Researcher: A lysine on a loop of silkworm TDRD12, a putative ATP-dependent RNA helicase, stands out at this site, where both chains of an antibody Fv meet it.

The target sequence is: LSKPKICWSQNKNTVKLKILIAGIEDYKLKIEDRAVAFSANHCDVEYGFKLELYGVVDVNKSRHSNKGQYVLVTMTKLMCRNWLALT

The starting antibody is: VH: QVQLVQSGAEVKKPGASVKVSCKAFGYTFTGHWMHWVRQAPGQGLEWVGWINPNEGFTKYAQKFQGRVTMTRDTSISTAYMELSRLRSDDTAVYYCARWDEKWDFGAFDVWGQGTMVTVSS VL: DIQMTQSPSSVSASVGDRVTIACRASQWISSDLNWYQQRPGKAPQLLIYASSSLQSGVPSRFSGSGSGTDFTLTINSLQPEDFATYYCQQEDYRPYTFGGGTKLEIK

Folding the sequences together gives this model.
């Protein structure tokens, strides 16, 4: 199971995660209050990971999108403060 | 100055193929993805596909799958779009457009001048 | 695919007028919306990216707003060079799709 490259950024209100897989057709992404899980089959390679997040997110105000060059996950923090790390 | 210069107008018969070129100037060609967008006379803009010039990876809109091929030659900073089995409804201006990707958004910041392809019997 | 609906399809206005053009997405696209201007016989040119950010070199009379599904482009104090067709384009989800265009004509 291959782990895709990821990067992230934040402000006080949000955490954004980029999953750097270009051109994927389908993927599964689950956002939980303190975790995010990803899986996809792309070009005959199985990709996946699960991250336990540093802080708590509001699942109902979080989303994800296939931007083409990457998958973007935008998570709304439950507490408006900077995290010291992603996990 | 950043610029995309396309090959000249083409007139083709149905069933033929056309290959349009797009030469990049003033930036690192492999640093930006290249897209192709077409516009039939009097109509709006329609995305055709994209190519990653560094790796050669491509994706095409479903309606063009099987008829379009996008390639590039990095030694001359040039992208190509070839459309086969032409039909009269392929008559359009074909644009190459550079995708300028920021961290979490992007846009077509530079466009070629367009190449008119006319398909008529 | 995300459908982008522009309204109106055309508008007539005079130099000096204020014009507002609408764009609606068939699903939530946050602020992932660009605006392009196409003068007759010319290639499109980027005006606004990320819903409200002006591209370098674009006059300040252009502004964009909106998030989610409803977006607007506003042109304050129209100039003769602003008579063109305007397209919105979403970049939230592939394939990127364009609105049908709004033609701005001189009255």
């Amino acid at each position: 199971l291959s782990k895709p490259k990821i990067c992230w950024s934040q402000n006080k209100n949000t955490v954004k995660l980029k999953i750097l897989i270009a051109g994927i057709e389908d993927y599964k992404l689950k956002i939980e209050d303190r975790a995010v899980a990803f899986s996809a089959n792309h070009c005959d390679v199985e990709y996946g990971f699960k991250l336990e997040l540093y802080g708590v997110v509001d699942v109902n105000k979080s989303r994800h999108s296939n931007k083409g060059q990457y998958v973007l996950v935008t998570m709304t923090k439950l507490m408006c403060r900077n995290w010291l790390a992603l996990t | 100055q950043v610029q995309l210069v396309q090959s000249g107008a083409e007139v083709k018969k149905p069933g033929a193929s056309v290959k349009v070129s797009c030469k990049a100037f003033g930036y690192t060609f492999t640093g930006h993805w290249m897209h192709w967008v077409r516009q039939a006379p009097g109509q709006g803009l329609e995305w055709v596909g994209w190519i990653n010039p560094n790796e050669g990876f491509t994706k095409y809109a479903q309606k063009f799958q099987g008829r379009v091929t996008m390639t590039r030659d990095t030694s001359i900073s040039t992208a190509y779009m070839e459309l086969s089995r032409l039909r009269s409804d392929d008559t359009a201006v074909y644009y190459c457009a550079r995708w300028d990707e920021k961290w979490d958004f992007g846009a077509f910041d530079v466009w070629g001048q367009g190449t008119m392809v006319t398909v008529s019997s | 695919d995300i459908q982008m609906t522009q309204s109106p399809s055309s508008v007539s206005a005079s130099v000096g007028d204020r014009v507002t053009i609408a764009c609606r997405a068939s699903q939530w696209i946050s602020s992932d919306l660009n605006w392009y201007q196409q003068r007759p016989g010319k290639a499109p040119q980027l005006l606004i990216y990320a819903s409200s950010s002006l591209q370098s070199g674009v006059p300040s009379r252009f502004s964009g707003s909106g998030s989610g599904t409803d977006f607007t482009l506003t042109i304050n104090s129209l100039q003769p060079e602003d008579f063109a067709t305007y397209y919105c384009q979403q970049e939230d989800y592939r394939p990127y799709t364009f609105g049908g265009g709004t033609k701005l004509e001189i009255k």

How is that lysine held?

Modeller: Target Lys67 forms salt bridges with light Asp32 and light Glu91, while light Tyr96 and heavy Asp104 add hydrogen bonds. All structures and binding effects here are computed predictions, and none is measured. Heavy and light denote the antibody chains, and numbering runs sequentially along each chain.

Researcher: Heavy Trp50, in CDR-H2, rests against target Gly68 and Gln69. Could Trp50Tyr weaken the interaction?

Modeller: Yes, it likely weakens it greatly, so the starting antibody remains the parent sequence, the best so far and the basis for each new candidate. The mutant has no reliable placement on the target. Glycine leaves the target backbone exposed, and tyrosine may be too small to cover it as tryptophan does.

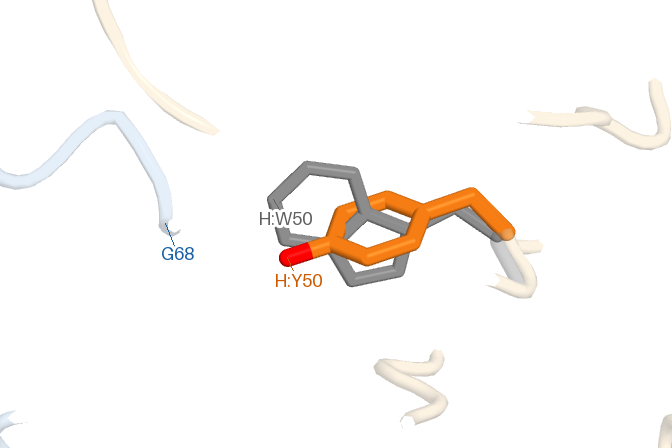
Heavy Trp50Tyr near target Gly68, with the old binder laid onto the new pose, the old side chain gray, the new one orange and the target blue. Dashes in these pictures mark polar contacts in a single prediction; some don't hold up in repeat predictions, and the text doesn't count them.

Researcher: Light Tyr93, in CDR-L3, lies against target Ser65 and Asn66. Is Tyr93Lys a stronger or weaker binder than the parent sequence?

Modeller: Far weaker, by prediction, and it is set aside. Its binding geometry is too uncertain to describe. A flexible, charged chain is plausibly a poor substitute for a flat ring along this stretch.

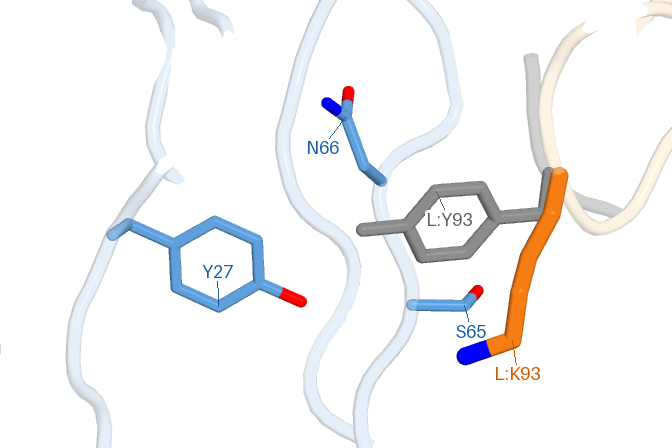
Light Tyr93Lys with target Tyr27, Ser65 and Asn66.

Researcher: Heavy Glu101, in CDR-H3, touches target Tyr70 and hydrogen-bonds to it. Should Glu101Gln be considered a gain-of-binding mutation?

Modeller: No, it is predicted to lose binding heavily, and glutamate stays. No dependable complex emerges. Glutamine has nearly the same shape, which suggests that the charge matters, perhaps because a carboxylate is a better acceptor for a tyrosine hydroxyl.

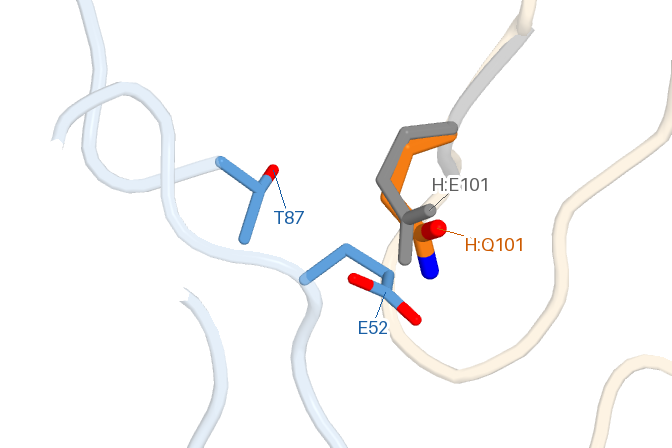
Heavy Glu101Gln with target Glu52 and Thr87, the old binder overlaid on the new pose.

Researcher: Back at light Tyr93, beside target Ser65 and Asn66, could Tyr93Trp weaken the interaction?

Modeller: Unlikely; it is expected to strengthen it, and this candidate becomes the parent sequence. Tryptophan keeps those contacts and reaches target Tyr27 and His64, so its broader ring probably helps by covering more surface. Elsewhere, heavy Trp50 picks up target Gly23, while light Arg94 and light Tyr96 lose their packing against target Asn66 and Lys67, respectively.

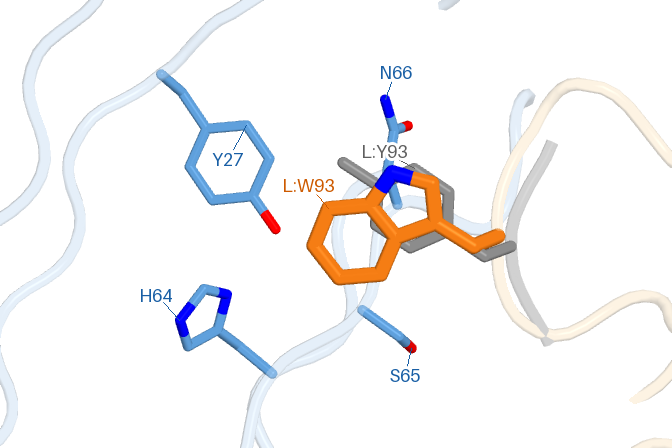
Light Tyr93Trp with target Tyr27, His64, Ser65 and Asn66.

Researcher: With light Trp93 in place, heavy Glu101 still hydrogen-bonds to target Tyr70 and rests against it. Does Glu101Met make a stronger or weaker binder?

Modeller: A much weaker one in the predictions, so it is dropped. Its contacts cannot be assigned with confidence. Methionine could lie against a ring but is a poor hydrogen-bond partner, so I infer that packing alone is insufficient here.

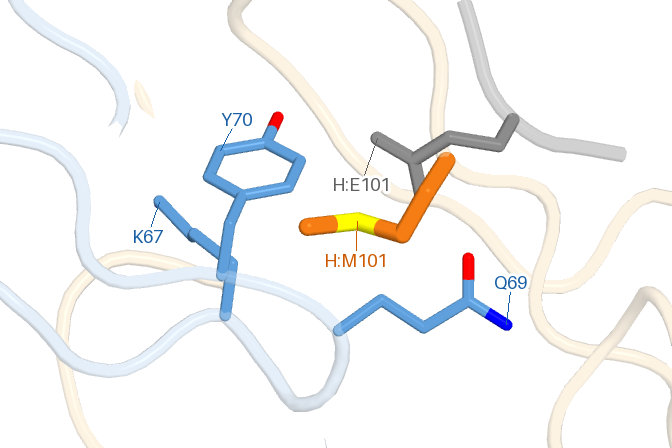
Heavy Glu101Met with target Lys67, Gln69 and Tyr70.

Researcher: Heavy Glu101Gln changes that same partner of target Tyr70, now alongside light Trp93. Does it count as a gain of binding in this setting?

Modeller: No, the computed loss is again large, and the parent sequence stands. The placement is again uncertain. The improved light chain apparently cannot compensate for replacing this carboxylate with an amide.

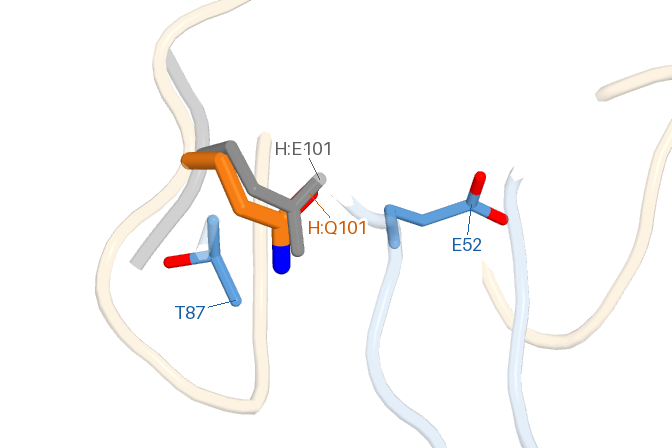
Heavy Glu101Gln in the light Trp93 background, with target Glu52 and Thr87 and the old binder laid onto the new pose.

Researcher: Heavy Trp50 now lies over target Gly23 and Gly68. Could Trp50Tyr weaken this version of the interface?

Modeller: Yes, predicted binding falls sharply, and tryptophan is retained. There is no trustworthy arrangement to inspect. The same result in both backgrounds suggests that the position needs the size or shape of an indole, beyond simply being aromatic.

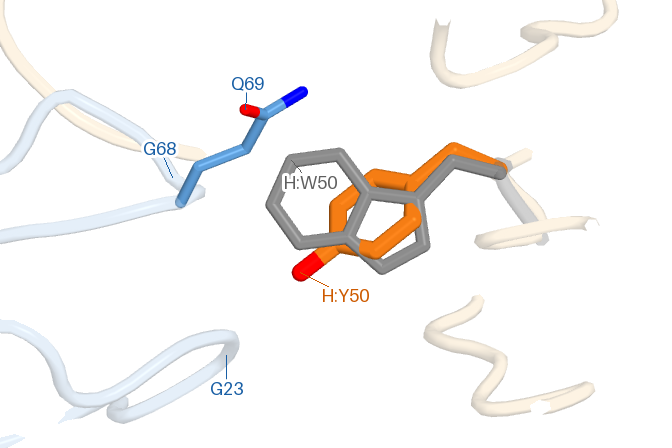
Heavy Trp50Tyr with target Gly23, Gly68 and Gln69.

Researcher: Heavy Glu101Val puts a branched side chain where glutamate bonds to target Tyr70. Is that candidate stronger or weaker than the parent sequence?

Modeller: Far weaker as modelled, so glutamate remains. The way it would sit is unresolved. Valine, methionine and glutamine differ in shape and polarity, but all lack the carboxylate, which is the simplest explanation for their shared result.

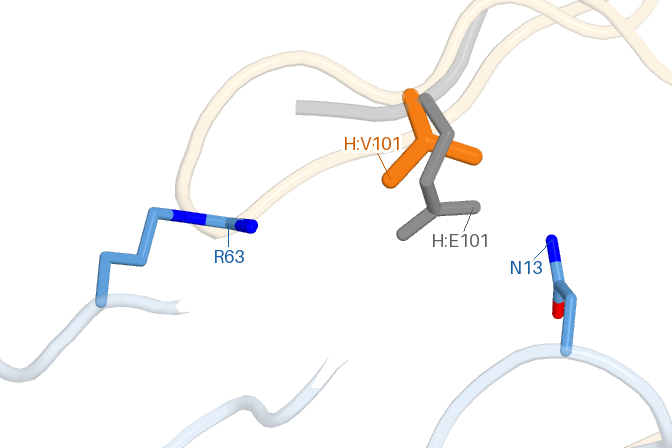
Heavy Glu101Val with target Asn13 and Arg63, the old binder superimposed on the new pose.

Researcher: Light Asp32, in CDR-L1, makes a salt bridge with target Lys67. Should Asp32Tyr be considered a gain-of-binding mutation?

Modeller: Yes, it is predicted to gain binding, and it joins light Trp93 in the parent sequence. Tyrosine gives up the salt bridge and settles against target Lys67 and Leu72. Lysine has a long hydrocarbon stem, so a ring may suit that stem and the neighbouring leucine while light Glu91 satisfies the charge. The gain comes despite heavy Trp50 losing contact with target Gly23, and light Trp93 with target His64.

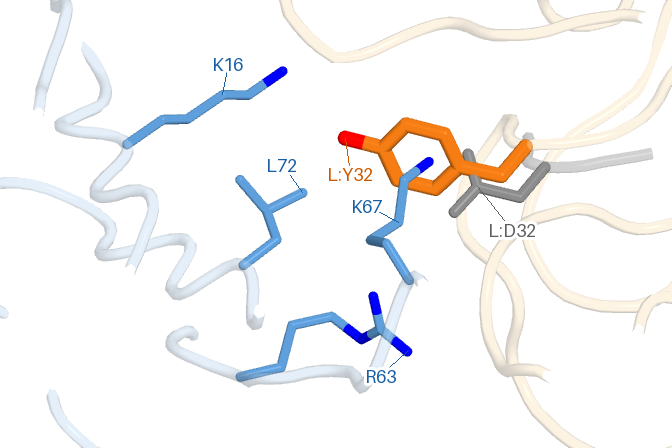
Light Asp32Tyr with target Lys16, Arg63, Lys67 and Leu72.

Researcher: Light Trp93 now covers target Ser65 and Asn66. Could Trp93Ser weaken the interaction?

Modeller: Yes, though the predicted weakening is slight, and tryptophan stays. Serine only grazes those residues. Light Asp92 loses a hydrogen bond to target Ser65, and packing is lost at target Ala22 and Gly68. New heavy-chain contacts may soften the cost: Trp33 hydrogen-bonds to target Gln69, Phe57 meets target His42, and Lys59 leans on target Glu25. The much larger penalty for lysine, in an earlier background, may therefore reflect its charge or length as well as the missing ring.

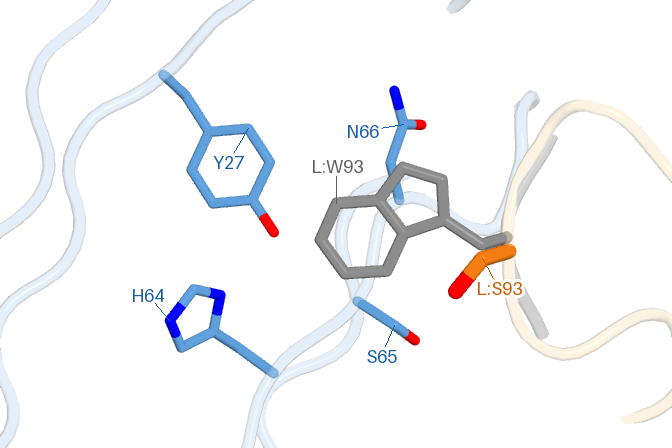
Light Trp93Ser with target Tyr27, His64, Ser65 and Asn66.

Researcher: Light Arg94, in CDR-L3, forms a salt bridge with target Glu25 and hydrogen-bonds to the backbone of target Ile24. It also touches target Gly68 and pairs backbone to backbone with target Asn66. Is Arg94Leu stronger or weaker than the parent sequence?

Modeller: Stronger, by prediction, and the mutation is carried forward. Leucine keeps the Asn66 bond and the Gly68 contact but loses the links to Ile24 and Glu25, while heavy Trp50 regains target Gly23. A compact nonpolar side chain may fit better here and cost less to bury than arginine. Target Glu25 also still has heavy Lys59 as a charged partner.

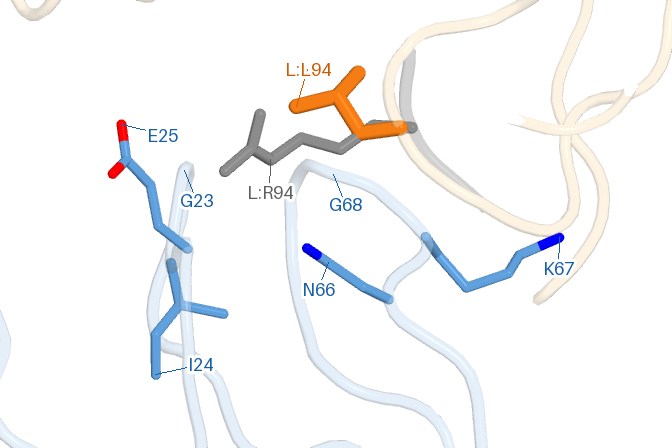
Light Arg94Leu with target Gly23, Ile24, Glu25, Asn66, Lys67 and Gly68.

Researcher: Heavy Trp103, in CDR-H3, spreads across target strand residues Cys7, Trp8, Ser9, Lys16 and Lys18, with backbone hydrogen bonds to target Lys18 and Tyr70. Is Trp103Phe a gain-of-binding mutation?

Modeller: No, it is expected to lose binding, so the parent sequence is unchanged. Phenylalanine preserves the backbone bonds and most of the packing but no longer reaches target Lys16, which heavy Asp104 now lies against. Light Ser30 also loses a hydrogen bond to target Arg63. The smaller ring probably covers this broad patch less fully.

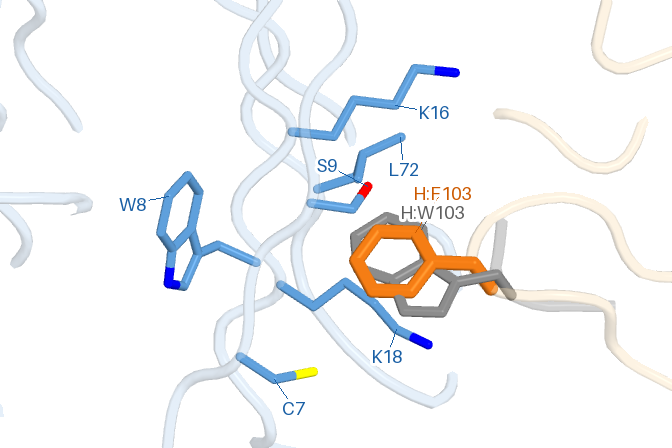
Heavy Trp103Phe with target Cys7, Trp8, Ser9, Lys16, Lys18 and Leu72.

Researcher: Heavy Lys59, in CDR-H2, has that salt bridge to target Glu25, and it touches target Gly23 and hydrogen-bonds to its backbone. Could Lys59Asn weaken the interaction?

Modeller: Unlikely; modelled binding stays similar, and the parent sequence keeps lysine. Asparagine retains only the hydrogen bond to Gly23. Heavy Trp50 also loses contact with target Gly68, and heavy Phe57 with target Ala22. The salt bridge seems to add little, perhaps because water serves these charges about as well.

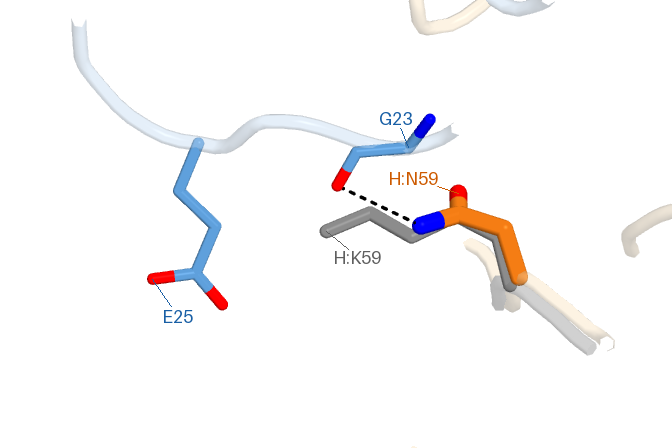
Heavy Lys59Asn with target Gly23 and Glu25.

Researcher: Light Trp28, in CDR-L1, lies against target Arg63 and makes a backbone hydrogen bond to it. Is Trp28Asp a stronger or weaker binder?

Modeller: Neither; it is predicted to be about on par with the parent sequence and is not adopted. The backbone bond survives and the ring contact goes. Light Ser30 switches from hydrogen bonding to packing against target Arg63, and heavy Asp104 gains packing against target Lys16. The backbone may matter more than the side chain at this position.

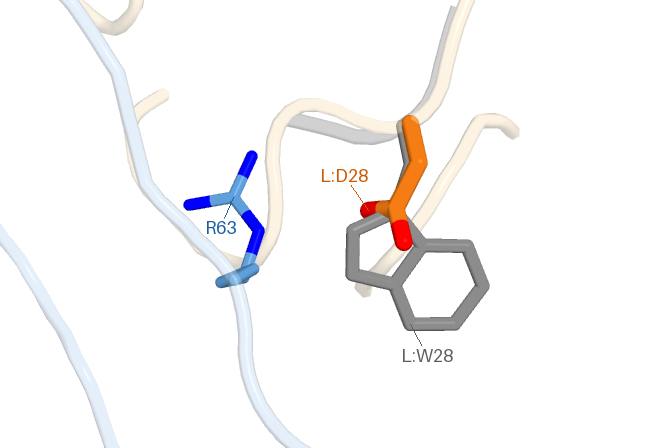
Light Trp28Asp with target Arg63.

Researcher: Which candidate ranks best overall?

Modeller: The one combining light Asp32Tyr, Tyr93Trp and Arg94Leu with the unchanged heavy chain. Its predicted binding is far better than that of the starting antibody, and its interface is modelled with confidence.

Its sequence is: VH: QVQLVQSGAEVKKPGASVKVSCKAFGYTFTGHWMHWVRQAPGQGLEWVGWINPNEGFTKYAQKFQGRVTMTRDTSISTAYMELSRLRSDDTAVYYCARWDEKWDFGAFDVWGQGTMVTVSS VL: DIQMTQSPSSVSASVGDRVTIACRASQWISSYLNWYQQRPGKAPQLLIYASSSLQSGVPSRFSGSGSGTDFTLTINSLQPEDFATYYCQQEDWLPYTFGGGTKLEIK

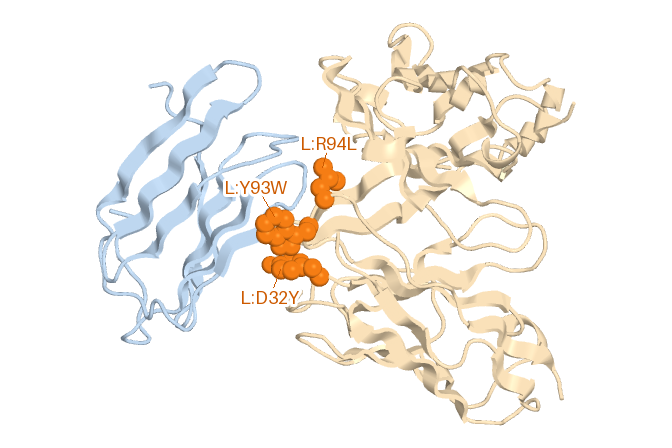
The whole final complex, with the target pale blue, the antibody pale orange and the changed side chains, light Tyr32, Trp93 and Leu94, as orange spheres.

Researcher: What does this target want from a binder?

Modeller: On the heavy chain, the predictions favor a carboxylate at position 101 for target Tyr70, tryptophan at 50 over the target's loop glycines, and tryptophan at 103 across its strands. On the light chain, they favor tyrosine at 32 against target Lys67 and Leu72, tryptophan at 93 along target Ser65 and Asn66, and leucine at 94 beside target Gly68. Light Glu91, light Asp92 and heavy Asp104 pair with target Lys67, Arg63 and Lys16, respectively, though no candidate tests them.

Heavy 59 tolerates asparagine and light 28 tolerates aspartate, and a salt bridge is not always worth keeping over good packing. The predictions argue against removing the charge at heavy 101, shrinking the rings at heavy 50 or 103, and placing lysine at light 93.